Q: How does a small protein grip a helical surface where charged side chains, several of them arginines, lie among methionines, leucines and a tyrosine? It has to cover the greasy groups without stranding the charges away from water. That is the problem for this 72-residue minibinder against a bacterial four helix bundle protein.

The target sequence is: MKLDHEKLDVYCVALDFAVWAYTVCRSLKGLDRPMRDQLIQASQSNAQNIAEGCGKISAADRGRFLQIAGGSARECGAILDILGRCDVLDRETVLKGKNFLVRIVAMLTRMIEYGNLLREGEVEYEHVNENEHVNENEHEDQSGQLTQRETL

The starting binder is: MDREELIKELADEAIEYVKKKGLKLPEQIDINEMDGIPWVTVIVSSPDGTKTYSVDVVETARGRLILLNELL

Co-folded model of the target and the binder:
Amino acid sequence: MKLDHEKLDVYCVALDFAVWAYTVCRSLKGLDRPMRDQLIQASQSNAQNIAEGCGKISAADRGRFLQIAGGSARECGAILDILGRCDVLDRETVLKGKNFLVRIVAMLTRMIEYGNLLREGEVEYEHVNENEHVNENEHEDQSGQLTQRETL
Amino acid sequence: MDREELIKELADEAIEYVKKKGLKLPEQIDINEMDGIPWVTVIVSSPDGTKTYSVDVVETARGRLILLNELL
Repeated sequence: MKLDHEKLDVYCVALDFAVWAYTVCRSLKGLDRPMRDQLIQASQSNAQNIAEGCGKISAADRGRFLQIAGGSARECGAILDILGRCDVLDRETVLKGKNFLVRIVAMLTRMIEYGNLLREGEVEYEHVNENEHVNENEHEDQSGQLTQRETL
Repeated sequence: MDREELIKELADEAIEYVKKKGLKLPEQIDINEMDGIPWVTVIVSSPDGTKTYSVDVVETARGRLILLNELL
């Protein structure tokens, strides 16, 4: 049996990133320990806030926790950038960490936007496939262009 | 009805959209959900590698939506 967030790839990627960060940071000592500790803490905060957001019933509360998670993911990116510019981590390592974070941030951004859609009832979107046609702007009666559902 | 089949359809649509836009095929297909509604995300790059996009495909009561966002 799994908790709701354990099914989500955004959570699994956040865990993979946290494990990766821990592994990379094991060798950071001395003057690098403060940045090491900050990276590990931010990576954990990212995963924990994803898990907490997924447990919320309210879309607004869920969005709030997912936004906090996104902030933590971006903090991890900034720390990796600093460690790279200080030559503590090589460029390949920094890029690998940032590839995790790009996926995480992209997914969180859309999950937050989807929750806003449910709350506000308005979103701009693009057409899907040829048989399930929903035009850009077509379902909004506000000053948008006139469009027509074509299929079926 | 069959959740696995729906997720496969959403993933297939994401891949077809990426092909239509002339973007590189995705390295990963991520699956999430909101309120029991499945959600597929792919991260893709422009052919020259200079731009990164997310493509999301979700089934809603109004039909399927494709959401495109240019990342850095």

A: All structures and binding effects here are computed, not measured. In the starting model, the binder's first strand forms backbone hydrogen bonding with target D9. Binder D30, D35 and D56 make salt bridges to target R103, R62 and R110 respectively, while binder M34 and W39 rest against target Y114. Each mutant is compared with the parent sequence, the best design up to that point.

Q: What does D35W do?

A: Predicted binding is much weaker. Binder D35 sits in the loop after the first strand, paired with target R62. Tryptophan removes that charge and adds bulk, and the mutant cannot be placed reliably on the target. Either change could be responsible.

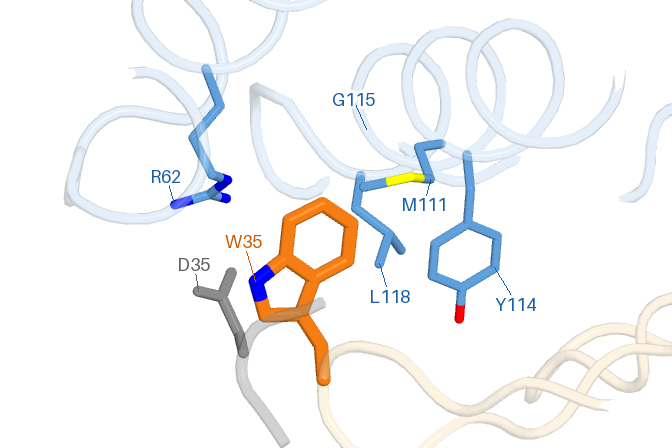
D35W beside target R62, M111, Y114, G115 and L118, with the old side chain gray, the new one orange and target residues blue. Throughout, dashed lines are the polar contacts of just the one model drawn; the description keeps to bonds found in a majority of the models.

Q: And Q28H, in the loop before the first strand?

A: The modelled interaction gets much stronger. Glutamine lies against target R103 and hydrogen bonds to it; histidine keeps only the packing. The binder shifts, so that its I43 gains target V102 and its L71 leaves target A106. A flat ring may suit the arginine, or the new seating may fit better, though the contacts do not clearly explain so large a gain. Q28H joins the parent sequence.

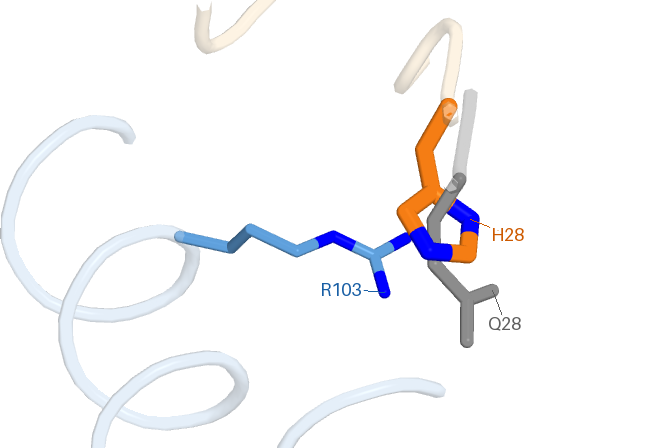
Q28H beside target R103.

Q: How does M34Q fare?

A: Predicted binding is weaker. In the parent sequence, this first-strand methionine touches target R62 and M111. Glutamine keeps R62 but trades M111 for Y114 as the binder moves. A polar amide is probably a poorer neighbor for the target's methionine.

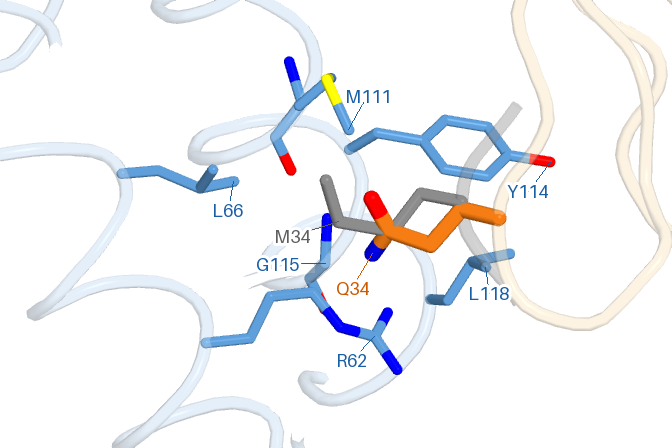
M34Q among target R62, L66, M111, Y114, G115 and L118.

Q: What about I66Y, on the fourth strand?

A: Predicted binding is about the same. The binder moves, but neither isoleucine nor tyrosine holds a consistent contact with the target, so the ring appears to add nothing. The parent sequence keeps I66.

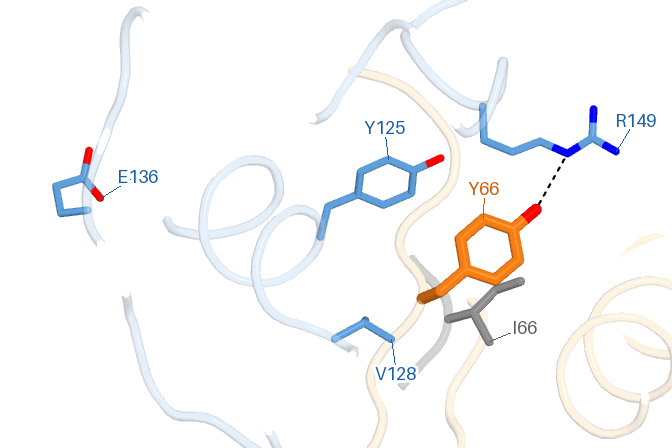
I66Y with target Y125, V128, E136 and R149.

Q: And N69W, along the same strand?

A: The modelled interaction is essentially unchanged. Asparagine only grazes target R110, whereas tryptophan lies against both T109 and R110. Meanwhile, target Y114 gains binder M34 and I37 and loses binder L67. The rearranged packing brings no net benefit, and the substitution is left behind.

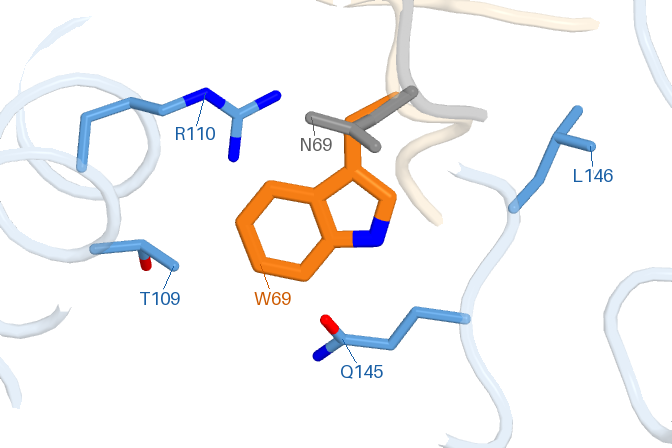
N69W with target T109, R110, Q145 and L146, the old binder overlaid on the new pose.

Q: What happens with D30E+L65F?

A: This pair makes predicted binding weaker. Binder D30, on the first strand, touches target D9 and M107 and forms a salt bridge with R103. The longer glutamate loses all of these and merely brushes target R110. On the fourth strand, binder position 65 switches from target E132 to L117.

Although binder M34 and D35 pick up target Y114, binder H28 comes off target R103 and binder I31 loses its backbone pairing with target D9. Keeping the charge at position 30 may not be enough if its reach changes, but L65F could also cause the displacement.

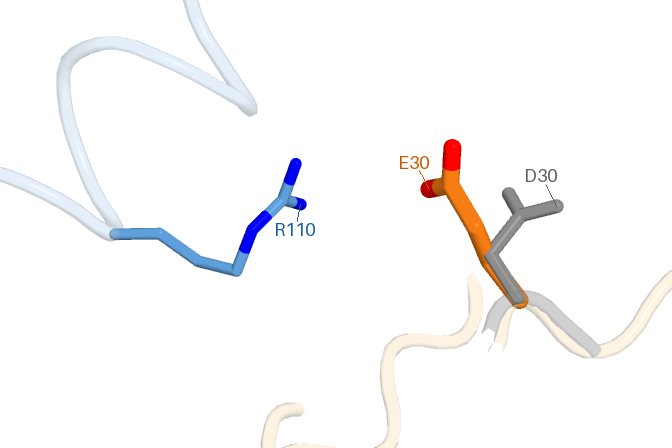
D30E with target R110, the old binder overlaid on the new pose.

Q: What comes of D30K+D35Y?

A: The modelled interaction gets much weaker, and no dependable arrangement of the complex emerges. In the parent sequence, D30 pairs with target R103, and D35 with target R62 and R119. Lysine reverses one charge and tyrosine erases the other, plausibly depriving the binder of two anchors. Their shares of the loss cannot be separated.

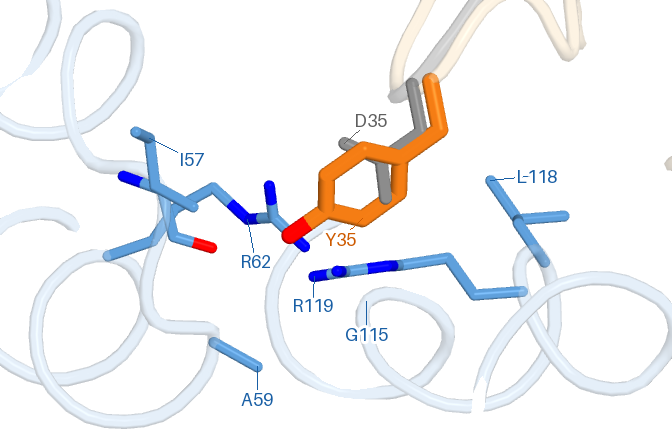
D35Y overlaid on the parent pose, with target I57, A59, R62, G115, L118 and R119.

Q: And D30Q+L71S?

A: Predicted binding is much weaker, with the binder's position left uncertain. Glutamine can hydrogen bond but cannot replace the salt bridge to target R103. Binder L71, in the terminal loop, only skims target V102, so the lost aspartate seems a likelier cause than the serine, although neither is tested alone.

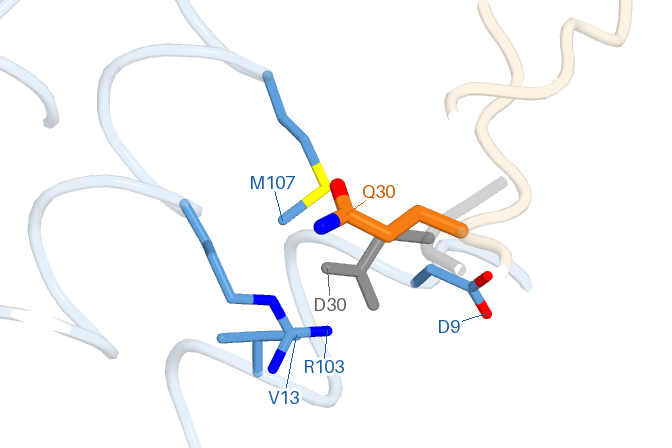
D30Q among target D9, V13, R103 and M107.

Q: How about I29H+I31N?

A: The modelled interaction gets weaker. Binder loop position 29 grazes target D9 before and after, and first-strand position 31 keeps its backbone hydrogen bonding to that residue despite a shift in pose. These contacts do not explain the loss. The isoleucines might help hold this edge of the binder in shape.

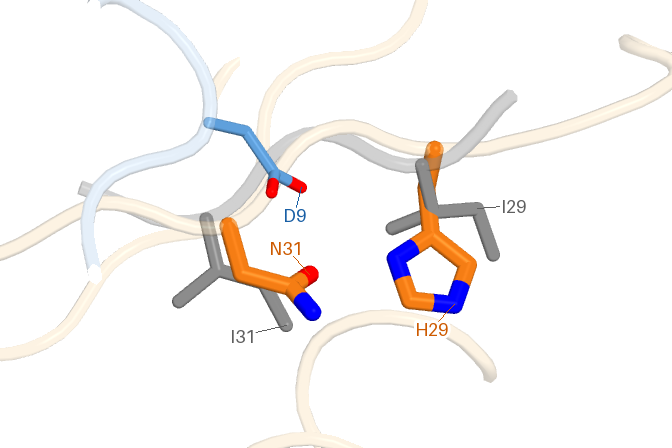
I29H and I31N beside target D9.

Q: What does I37V+L71R change?

A: Predicted binding stays about level. On the binder's second strand, I37 touches target L118, while the smaller valine touches Y114. Arginine at binder position 71 gives up leucine's faint contact with target V102 and finds no lasting partner. Binder M34 also replaces L67 against target Y114. This looks like an even exchange, and the parent sequence stands.

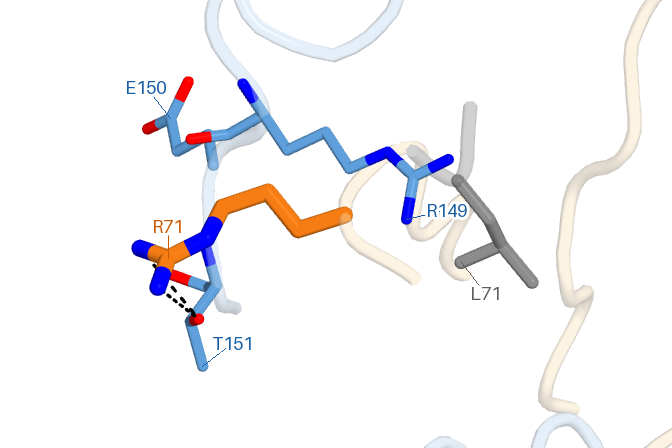
L71R with target R149, E150 and T151, the old binder overlaid on the new pose.

Q: And L68N+L71Q?

A: There is no real change in the modelled interaction. Binder L68, on the fourth strand, has no regular target partner. Asparagine there hydrogen bonds through its backbone to target R110, and both touches target E130 and bonds to its backbone. Glutamine at binder position 71 loses the light touch on target V102. The new hydrogen bonds may only repay the cost of displacing water. Neither substitution is kept.

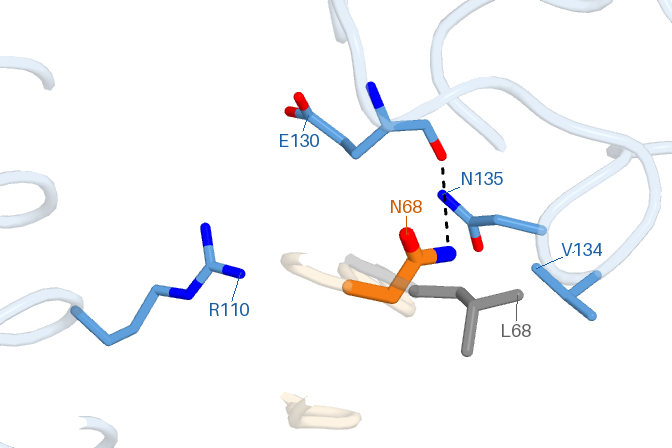
L68N with target R110, E130, V134 and N135, the old binder overlaid on the new pose.

Q: What is the effect of D30S+D56N?

A: Much weaker predicted binding, with no trustworthy placement of the binder. Both substitutions remove a negative charge: binder D30 pairs with target R103, and binder D56, on the third strand, with target R110. Every mutant that replaces D30 fares worse, which suggests that this aspartate matters despite the like charge of nearby target D9. Each carries another substitution, however.

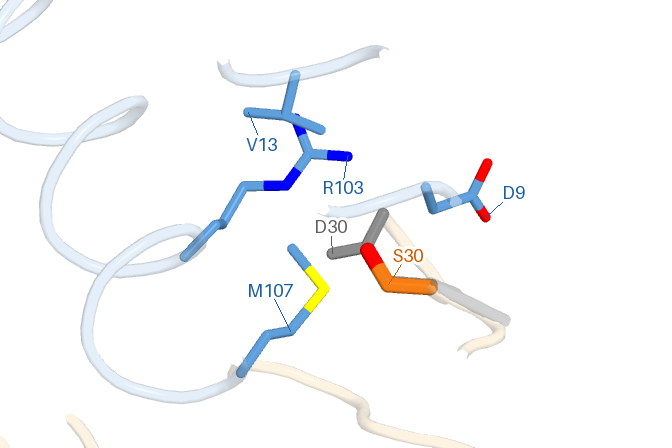
D30S overlaid on the parent pose, with target D9, V13, R103 and M107.

Q: Where does H28I+I31R lead?

A: To a weaker modelled interaction. Isoleucine still lies against target R103, and arginine preserves the backbone pairing with target D9, but the binder shifts and its N32 leaves target L8. The histidine ring may offer something that plain packing does not, or binder position 31 may prefer a hydrophobic residue, which would also fit I29H+I31N.

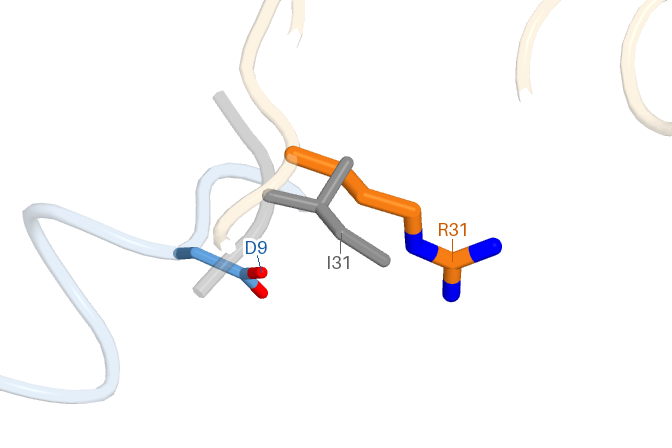
I31R beside target D9.

Q: What about E59D, on the third strand?

A: Predicted binding holds roughly steady. Neither acid engages the target consistently, which may be why shortening it matters little. The pose adjusts, with binder M34 gaining target Y114 and binder L67 losing it. E59 stays in the parent sequence.

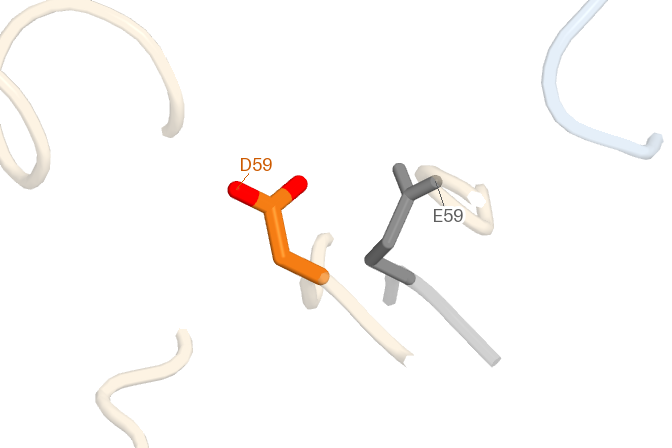
E59D, with no target residue near enough to be drawn.

Q: And I37N+D56W?

A: Predicted binding is stronger. Binder position 37 exchanges packing against target L118 for a hydrogen bond to Y114. At binder position 56, tryptophan gives up the salt bridge to target R110 but still lies against it, and reaches target Y114 and L117 as well. As the binder resettles, its M34 gains target Y114, its L67 loses that residue, its T41 leaves target M107, and its R3 approaches the like charge of target K7.

A broad ring covering the arginine and its hydrophobic neighbors plausibly outweighs an exposed ion pair, but the asparagine may contribute too. Both substitutions enter the parent sequence.

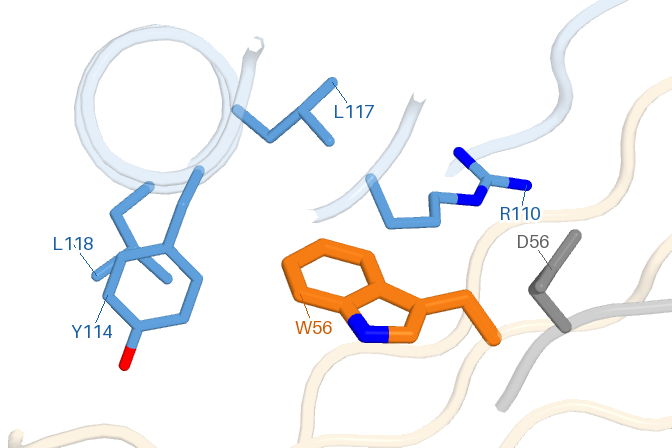
D56W among target R110, Y114, L117 and L118.

Q: How does I43L+L72K turn out?

A: The modelled interaction gets much weaker, and the binder has no reliable bound position. Its I43, on the second strand, rests against target V102 and R103, while its terminal L72 has no persistent target contact. Leucine branches differently from isoleucine and favors strands less, which could spoil the fit. An effect of the added lysine cannot be excluded.

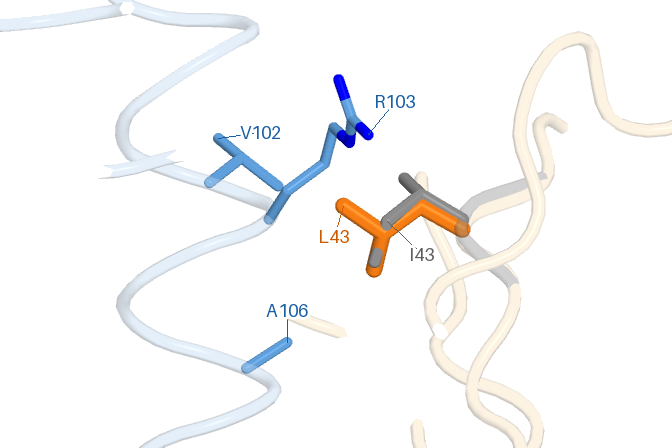
I43L overlaid on the parent pose, with target V102, R103 and A106.

Q: What does I66H do?

A: Predicted binding becomes much weaker. In the current parent sequence, I66 lightly brushes target Q148, R149, E150 and L152; histidine holds none of these, and the pose changes. Such faint contacts hardly explain so large a drop. Tyrosine is tolerated here in an earlier parent sequence, so the cause might be histidine's greater polarity or the changed background.

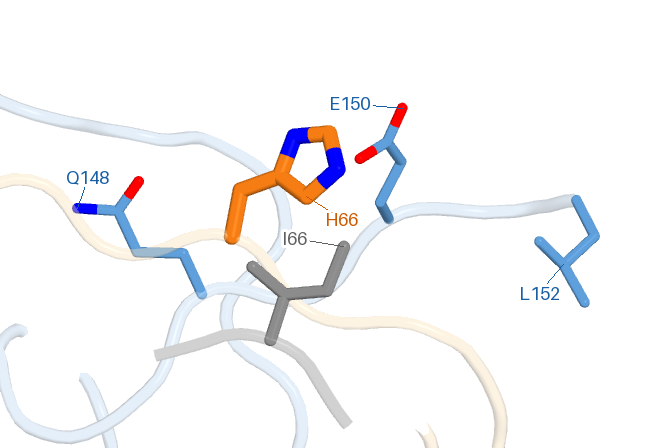
I66H with target Q148, E150 and L152.

Q: Which design is best overall?

A: The one carrying Q28H+I37N+D56W. Its predicted binding is much stronger than that of the starting binder, and its interface is modelled with confidence.

Its sequence is: MDREELIKELADEAIEYVKKKGLKLPEHIDINEMDGNPWVTVIVSSPDGTKTYSVWVVETARGRLILLNELL

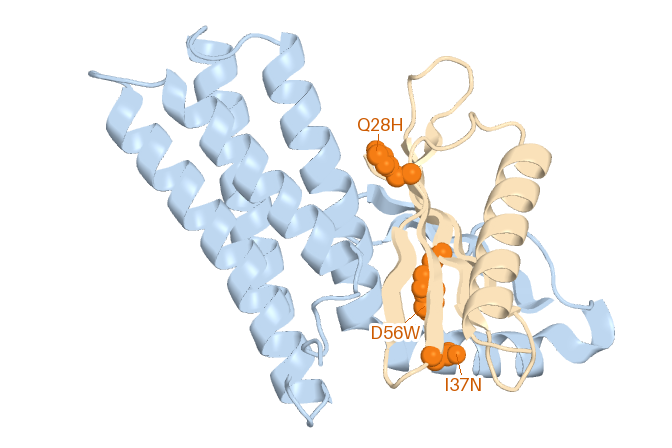
The whole final complex, with the target pale blue, the binder pale orange and the side chains changed by Q28H+I37N+D56W as orange spheres.

Q: So what does this target want from a binder?

A: The predictions favor a strand that pairs with the backbone of target D9 and V10 through binder positions 31 and 32, flanked by aspartates at 30 and 35 for target R103 and R62. They also favor histidine at binder position 28 against target R103, and isoleucine at 43 over target V102 and R103.

The target patch of M107, R110, M111, Y114 and L117 suits large, mostly nonpolar side chains, supplied by binder M34, W39 and W56, with binder N37 hydrogen bonding to the tyrosine. The support for N37 and W56 applies to them as a pair.

The models argue against tryptophan at binder position 35, glutamine at 34 and histidine at 66. On the less direct evidence of double mutants, they also discourage replacing binder D30, I31 or I43. Extra contacts from binder positions 68 and 69 bring no expected gain in binding.